# Antibody side chains at the surface of a KTSC domain

The target is a KTSC domain-containing protein from Loccivirinae.

Target sequence: MVAIGERWKFDSAQVDFTIVSLDEEWAYYRMNWNEVQRQSWLNNPVTEYYIDGYGGSYAKTRYHDPDQICKVRLSSFENGNVVRSE

Starting antibody Fv, each chain numbered sequentially: VH: QVQLVQSGAEVKKPGASVKVSCKASGYTFTDDGISWVRQAPGQGIEWMGWIDPDDGRTNYAQKVQGRVTMTTDRSTSTAYMDLRSLRSDDTAVYYCARDEFIETFFKIIFTALAVWGQGTTVTVSS VL: DVVMTQSPLSLPVTLGQPASISCRSSQSVVNSNGDNDLNWFQQRPGQSPRRLIYKASNRSSGVPDRFSGSGSGTDFTLKISRVEAEDVGFYYCMQFSQSPATFGGGTKVEIK

Predicted structure:
Amino acid sequence: MVAIGERWKFDSAQVDFTIVSLDEEWAYYRMNWNEVQRQSWLNNPVTEYYIDGYGGSYAKTRYHDPDQICKVRLSSFENGNVVRSE
Amino acid sequence: QVQLVQSGAEVKKPGASVKVSCKASGYTFTDDGISWVRQAPGQGIEWMGWIDPDDGRTNYAQKVQGRVTMTTDRSTSTAYMDLRSLRSDDTAVYYCARDEFIETFFKIIFTALAVWGQGTTVTVSS
Amino acid sequence: DVVMTQSPLSLPVTLGQPASISCRSSQSVVNSNGDNDLNWFQQRPGQSPRRLIYKASNRSSGVPDRFSGSGSGTDFTLKISRVEAEDVGFYYCMQFSQSPATFGGGTKVEIK
Repeated sequence: MVAIGERWKFDSAQVDFTIVSLDEEWAYYRMNWNEVQRQSWLNNPVTEYYIDGYGGSYAKTRYHDPDQICKVRLSSFENGNVVRSE
Repeated sequence: QVQLVQSGAEVKKPGASVKVSCKASGYTFTDDGISWVRQAPGQGIEWMGWIDPDDGRTNYAQKVQGRVTMTTDRSTSTAYMDLRSLRSDDTAVYYCARDEFIETFFKIIFTALAVWGQGTTVTVSS
Repeated sequence: DVVMTQSPLSLPVTLGQPASISCRSSQSVVNSNGDNDLNWFQQRPGQSPRRLIYKASNRSSGVPDRFSGSGSGTDFTLKISRVEAEDVGFYYCMQFSQSPATFGGGTKVEIK
């Protein structure tokens, strides 16, 4: 069972994250960027994602704050998509 | 809690139009897409198309292309599906459903039809 | 259109026993990211469909762990490890890699 304050990472990622809150569906987390990584995001916060579906490929643009709260489904902790850090 | 609440049942004659509404709550309306599907009595489920409220982009199933218009109103968090030139074989329950985008810091994952409205019965008869 | 073929069409089961539903697509449903764009839905009598599984094997929130999905490419399976009375209804697979998204014809699960 995942808990607030635990450190986890997406499989094969180099940077882990800390669980800051939970509800019945989601874990909410903040990435544990070091200062160099934080400045890199602050200098270049725009990311363009390509998403496939319904026979098309769609671009989505997101602006990232390195301190933003993100969410991941609790089921991702059960299926190996998210693993404990160290 | 995410909810999609649809407008009430409609009875129409062939050749008329119907506009079904789908009011979303419990999430940021422009973050996810809205699909429309229908299910004729005792039949399977047919996808009609999709709209992205973020930019208004649509993708319609070829079978209904030319007869359907999907729109949204951001100020009311409501999606609409307008089906024109109705035929008796358009008789069905019409559903809206949320096309969910799961965001991680590294990627956006598209998961289709995560939450469904309660359905709107449209009956087309002469 | 991608044709989705389910089997069996009717599945009478004994309470507490496992159930398995097959879904085959006429072409691969794998997207450019390597994900299987295939979902499973349950429709209880008189209700809207409810998503059980997304992307072949991921259980949607609130779905009991007795439901699981597996498969890749063109062959997929939904399993219920121990059927309960509330599992009665129709089950549909759906691909969404191509337009239009297409559903299987459904499998009726009923208690015998």

All structures are models, and whether a swap strengthens, loosens or maintains binding is computed rather than measured.

## Heavy-chain S35L and light-chain S61R

Taken together, heavy-chain S35L and light-chain S61R appear to disfavor predicted binding. In the starting design, the first incumbent, S35 hydrogen-bonds to target Y54 and S61 rests against target E25. Leucine cannot make that bond, and arginine needs far more room than serine. The mutant has no reliable pose, so either explanation is tentative.

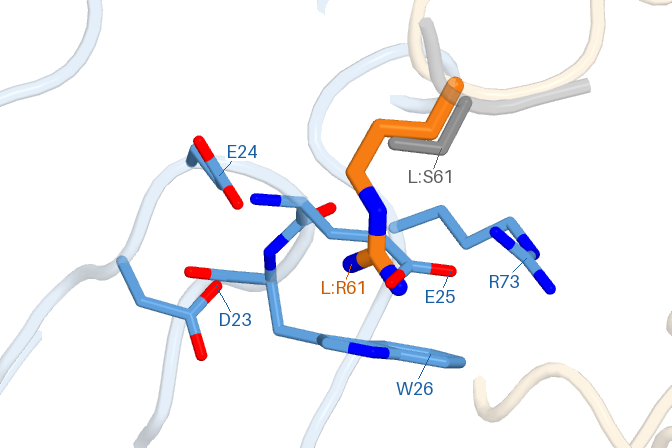
Light-chain S61R near target E24, E25, W26 and R73, overlaid on the earlier pose, with the old side chain gray, the new one orange and the target blue. Throughout, dashed lines are the polar contacts of just the one model drawn; the text counts only contacts that most of the models share.

## Heavy-chain I108Q and F110I

Heavy-chain I108Q with F110I is predicted to weaken binding. In the third heavy-chain loop, CDR-H3, I108 lies against target Y49, I51 and R62, while F110 covers target I51, G53 and Y54. The mutant cannot be placed with confidence, but a polar amide and the loss of a ring could both erode this largely nonpolar contact.

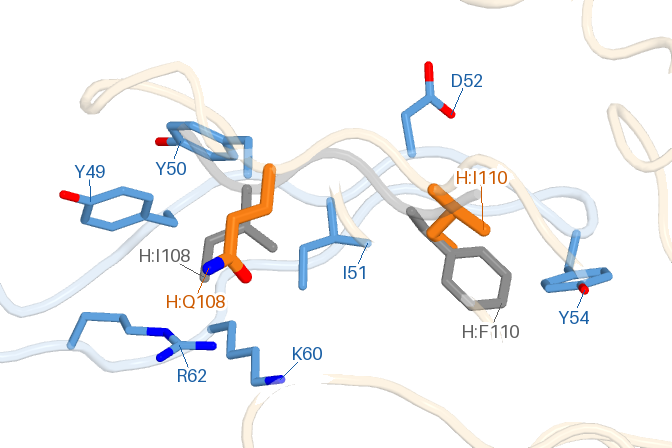
Heavy-chain I108Q and F110I beside target Y49, I51, Y54 and R62.

## Heavy-chain F101D and F106I

With heavy-chain F101D and F106I, the modelled complex seems about as tightly bound. Position 101 trades packing against target I51 and K60 for a salt bridge to K60. Position 106 leaves target M31 and W33 and only grazes Y49. The new charge pair may offset the lost packing. The incumbent stays.

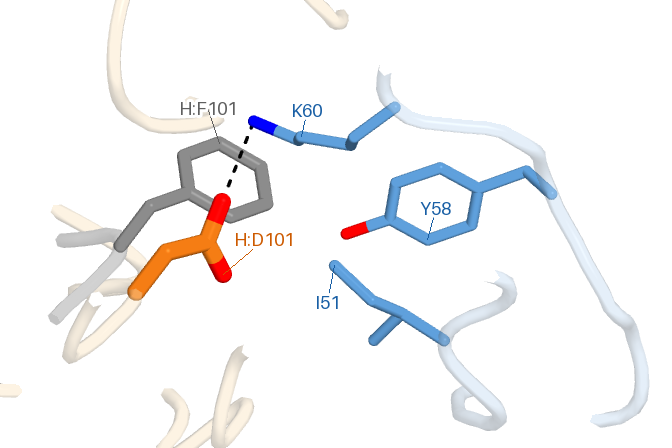
Heavy-chain F101D with target I51, Y58 and K60.

## Heavy-chain S35N and F106T

Due to heavy-chain S35N and F106T, the predicted interaction is undermined. Asparagine may be too large to reproduce serine's bond to target Y54, and threonine offers target M31 and W33 much less surface than phenylalanine. Without a trustworthy pose, both ideas remain conjecture.

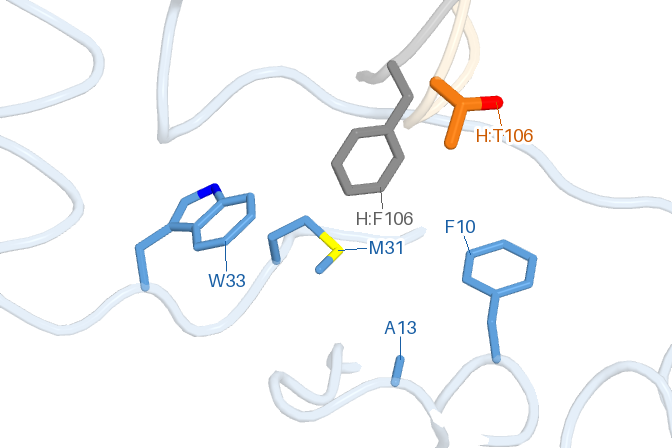
Heavy-chain F106T near target F10, M31 and W33.

## Heavy-chain E103D

Taken on its own, heavy-chain E103D appears to favor predicted binding. Aspartate keeps glutamate's packing and salt bridge with target R62 and adds hydrogen bonds to target H64 and Q68. One less methylene apparently puts the carboxylate within reach of all three.

Nearby, heavy-chain E100 switches its salt bridge from target R73 to K71, and the backbone of heavy-chain D31 gains a bond to target R62. This mutant becomes the incumbent.

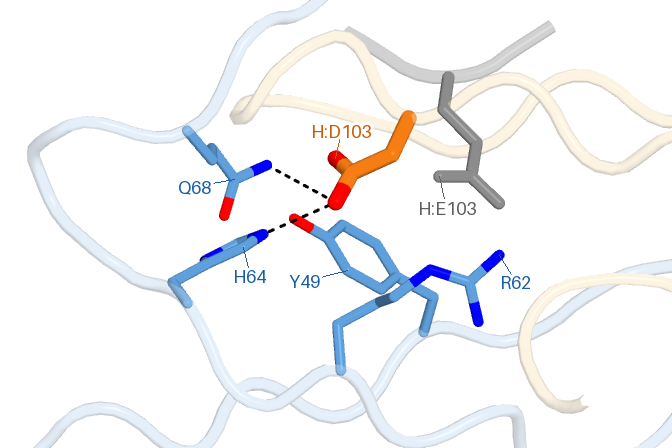
Heavy-chain E103D among target R62, H64 and Q68.

## Heavy-chain T104W and I108F

Heavy-chain T104W with I108F is expected to weaken binding. T104 makes a backbone hydrogen bond to target Y29, whereas tryptophan lies against target W26 and K71 and bonds to the K71 backbone. Phenylalanine at 108 gives up isoleucine's packing on target Y49, I51, K60 and R62, merely brushing the first two. The pose shifts, suggesting that the original fit cannot accommodate both rings.

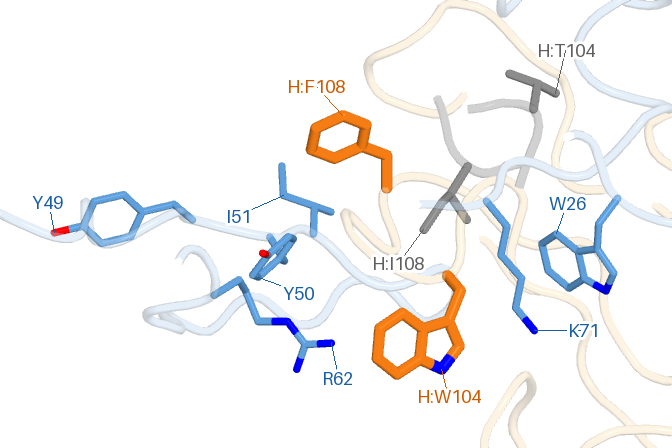
Heavy-chain T104W and I108F with target W26, Y49, I51 and K71, the old binder overlaid on the new pose.

## Heavy-chain D31G and A112F

With heavy-chain D31G and A112F, the complex is predicted to be far more loosely bound. D31 bonds to target R62 through its backbone, and A112 just reaches target Y54. Glycine might loosen the first loop, or phenylalanine might crowd the tyrosine, but no dependable pose emerges to decide the matter.

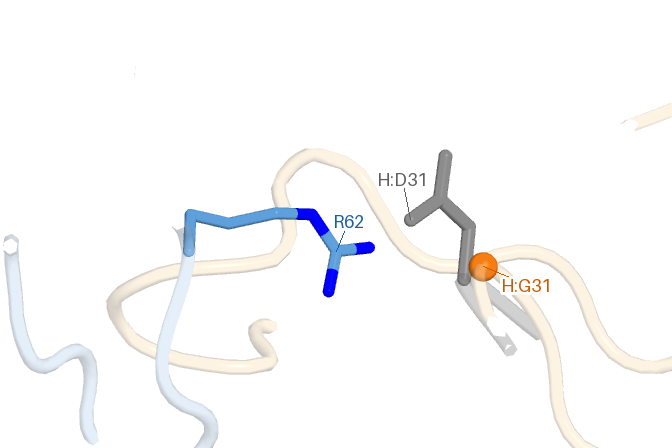
Heavy-chain D31G near target R62, overlaid on the earlier pose.

## Heavy-chain F110Q

Due to heavy-chain F110Q, the computed interaction is undermined. Phenylalanine covers target G53 and Y54, while glutamine keeps only Y54. Heavy-chain I108 also loses target K60, and heavy-chain E100 moves from target K71 back to R73, close to the like-charged E25. A flat ring probably suits the exposed backbone at glycine and helps hold the loop in place.

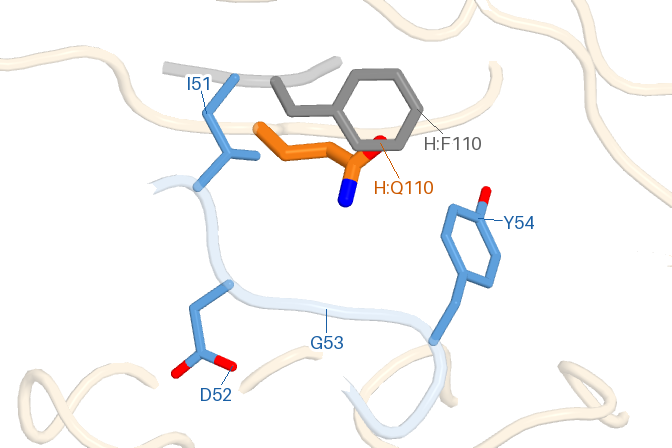
Heavy-chain F110Q beside target I51, G53 and Y54.

## Heavy-chain F106M and K107Y

As a pair, heavy-chain F106M and K107Y appear to favor predicted binding. Methionine keeps phenylalanine's contact with target F10, though it loses M31. Lysine at 107 hardly meets target Y49, whereas tyrosine settles against F10. A flexible nonpolar chain and an aromatic ring plausibly enclose F10 better together, although their contributions cannot be separated. Both swaps enter the incumbent.

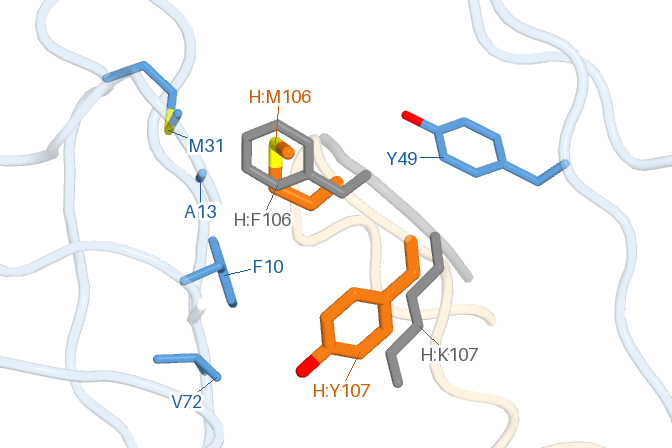
Heavy-chain F106M and K107Y around target F10, M31 and Y49.

## Heavy-chain D103K and light-chain Y54I

Heavy-chain D103K with light-chain Y54I is predicted to weaken binding greatly. Lysine still lies against target R62, but loses the salt bridge and the bond to target H64, and brings positive charge toward arginine. In the light-chain framework, isoleucine forfeits tyrosine's hydrogen bond to target E25 and most of its contact with target R73. Both losses could matter.

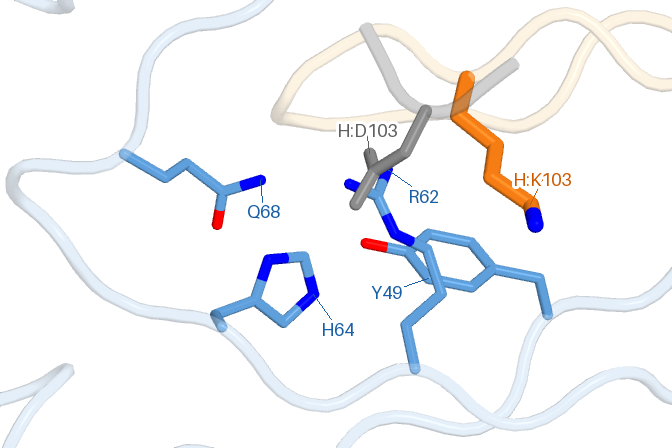
Heavy-chain D103K among target R62, H64 and Q68.

## Heavy-chain W50F and F105S

With heavy-chain W50F and F105S, the modelled complex seems much more loosely bound. Position 50 still packs against target Y54 and Y58. The larger change is at 105, where phenylalanine fills a pocket of target M31, W33, W41, H64, P66, Q68 and C70. Serine abandons these for hydrogen bonds to target Y29 and R62. The emptied pocket is the likelier cause, though neither swap is tested alone.

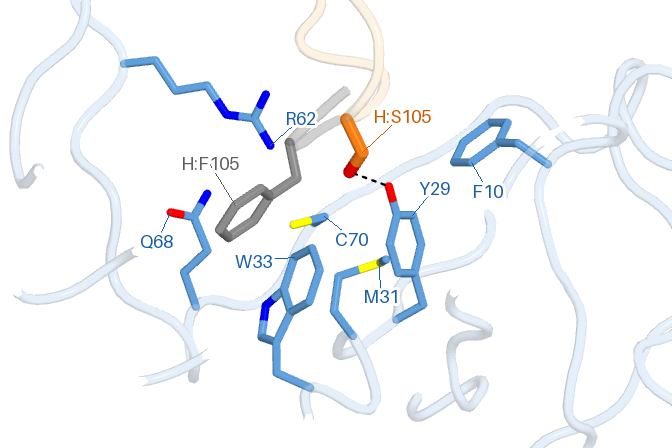
Heavy-chain F105S with target Y29, M31, W33, R62, Q68 and C70.

## Heavy-chain L113Y and light-chain D37S

Due to heavy-chain L113Y and light-chain D37S, the predicted interaction is severely undermined. Tyrosine turns leucine's glancing contact with target Y54 into packing, while serine loses aspartate's marginal contact with target D52. Heavy-chain I108 and F110 lose target R62 and G53, respectively. The neighboring loop may be disturbed, but these modest changes hardly explain so large an effect.

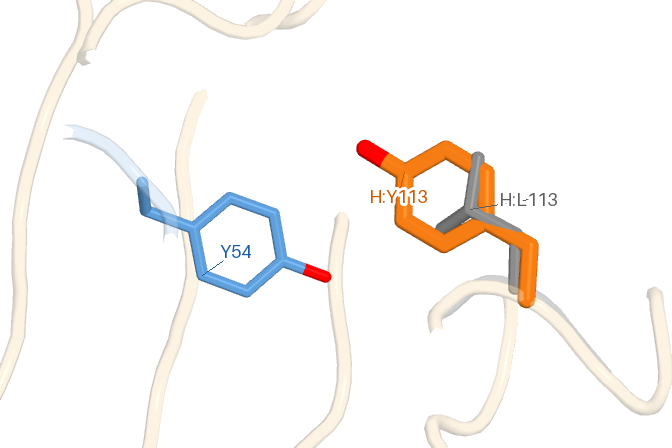
Heavy-chain L113Y beside target Y54, the old binder overlaid on the new pose.

## Light-chain S60D and S97L

Taken together, light-chain S60D and S97L appear to favor predicted binding. Serine at 60 only skims target E25, whereas aspartate forms a salt bridge with target R73, an arginine that otherwise has positive antibody residues nearby. Position 97 keeps its backbone bond to target G55 and adds one to Y54, so leucine may act by adjusting the loop's shape. Heavy-chain E100 and T104 also gain packing on target W26 and V72, respectively. The incumbent takes both swaps.

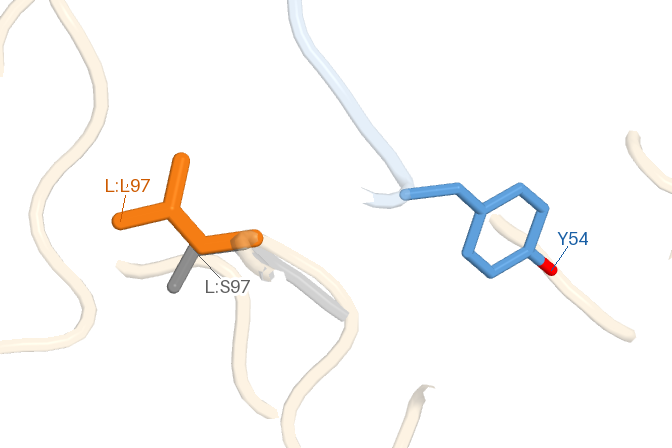
Light-chain S97L near target Y54, the old binder overlaid on the new pose.

## Heavy-chain I108V and light-chain D37S

Heavy-chain I108V with light-chain D37S is expected to weaken binding sharply. Valine retains target Y49 and I51 but no longer reaches R62, and serine again loses the faint contact with target D52. Both mutants containing D37S suffer a large predicted loss, hinting at a structural role for this aspartate that its target contacts do not reveal. Each, however, carries a second swap.

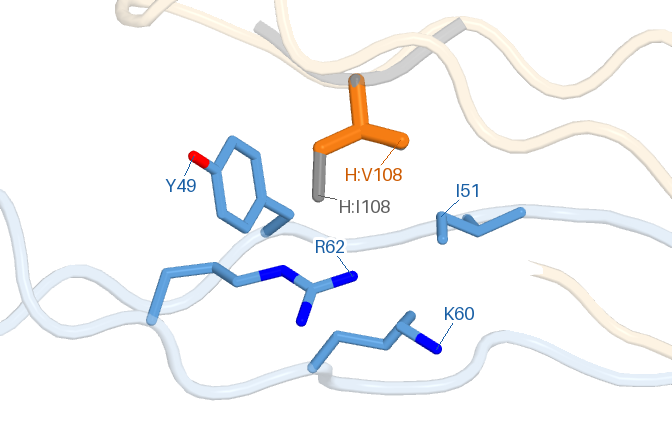
Heavy-chain I108V with target Y49, I51, K60 and R62.

## Heavy-chain T104R and light-chain S32A

With heavy-chain T104R and light-chain S32A, the computed complex seems far more loosely bound. T104 nestles against target F10 and V72 and bonds through its backbone to Y29, while arginine only brushes target W26 and K71. Alanine at 32 loses both side-chain and backbone bonds to target D52. The pose shifts, as it did in the mutant with T104W, suggesting limited room at 104.

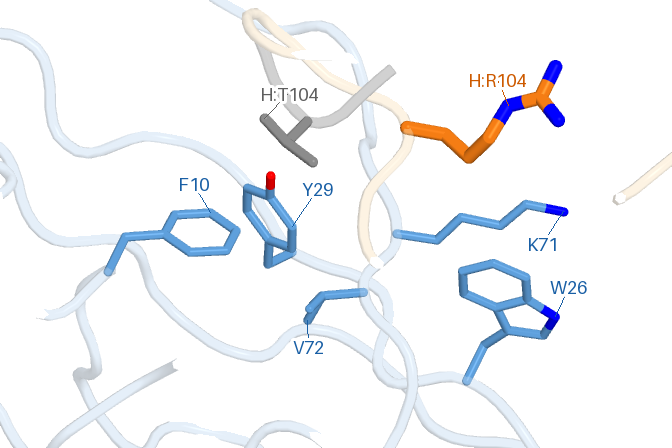
Heavy-chain T104R among target F10, W26, Y29, K71 and V72.

## Heavy-chain N59L and light-chain L97S

Due to heavy-chain N59L and light-chain L97S, the predicted interaction is strongly undermined. N59 hydrogen-bonds to target Y58 and the backbone of target Y54, which leucine's side chain cannot do. Restoring serine at 97 keeps the backbone bond to target G55 but removes that to Y54. Both swaps thus strip bonds from the same target loop, which probably explains the loss.

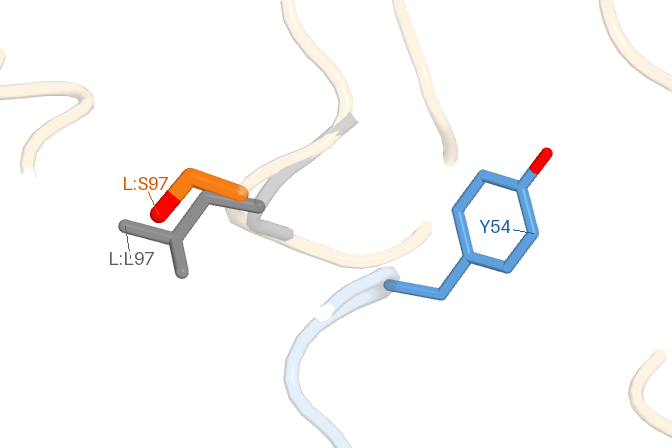
Light-chain L97S near target Y54, the old binder overlaid on the new pose.

## Heavy-chain S35G and Y107L

In combination, heavy-chain S35G and Y107L appear to disfavor predicted binding. Glycine has no hydroxyl to offer target Y54. Leucine leaves target F10 and only grazes Y49, and heavy-chain M106 loses F10 too, suggesting that the tyrosine supports its neighbor. A regained salt bridge between heavy-chain D103 and target R62 apparently fails to compensate.

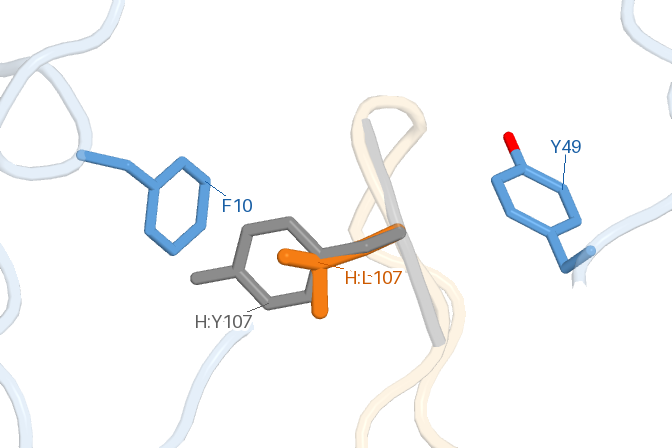
Heavy-chain Y107L with target F10 and Y49.

## Heavy-chain L113M

Heavy-chain L113M has essentially no predicted effect on binding. Methionine packs against target Y54, which leucine scarcely reaches. That tyrosine is already well surrounded, so further contact may add little. The incumbent stays.

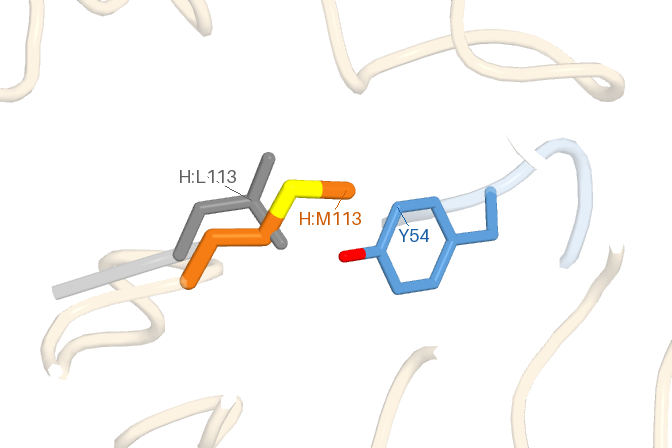
Heavy-chain L113M beside target Y54.

## The resulting antibody

The best design carries heavy-chain E103D, F106M and K107Y with light-chain S60D and S97L. Its interface is modelled with confidence, and it is predicted to bind far better than the starting antibody.

Final sequence: VH: QVQLVQSGAEVKKPGASVKVSCKASGYTFTDDGISWVRQAPGQGIEWMGWIDPDDGRTNYAQKVQGRVTMTTDRSTSTAYMDLRSLRSDDTAVYYCARDEFIDTFMYIIFTALAVWGQGTTVTVSS VL: DVVMTQSPLSLPVTLGQPASISCRSSQSVVNSNGDNDLNWFQQRPGQSPRRLIYKASNRDSGVPDRFSGSGSGTDFTLKISRVEAEDVGFYYCMQFLQSPATFGGGTKVEIK

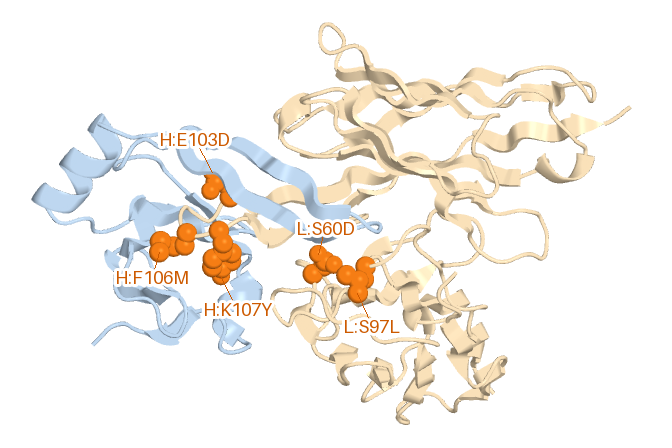
The final complex, with the target pale blue, the binder pale orange and the side chains that differ from the start as orange spheres.

## What the target wants

The predictions favor a CDR-H3 that spreads well-fitted, mostly nonpolar side chains across the target. Heavy-chain F105 fills the pocket around target M31, W33 and W41, while heavy-chain M106 and Y107 cover target F10. Heavy-chain I108 and F110 span target Y49, I51, G53 and Y54, with compact T104 against target F10 and V72.

Around target D52 to Y58, the models favor precise hydrogen bonding, supplied by heavy-chain S35 and N59, light-chain S32 and the backbone of light-chain L97. Basic patches suit acids: aspartate at heavy-chain 103 beside target R62 and H64, and at light-chain 60 opposite target R73.

The predictions argue against shrinking heavy-chain 105, making 110 polar, enlarging 104 or reversing the charge at 103. Replacing heavy-chain S35, heavy-chain I108 or light-chain D37 also looks risky. Most of these warnings come from paired swaps, and only E103D, F110Q and L113M in the heavy chain are judged alone.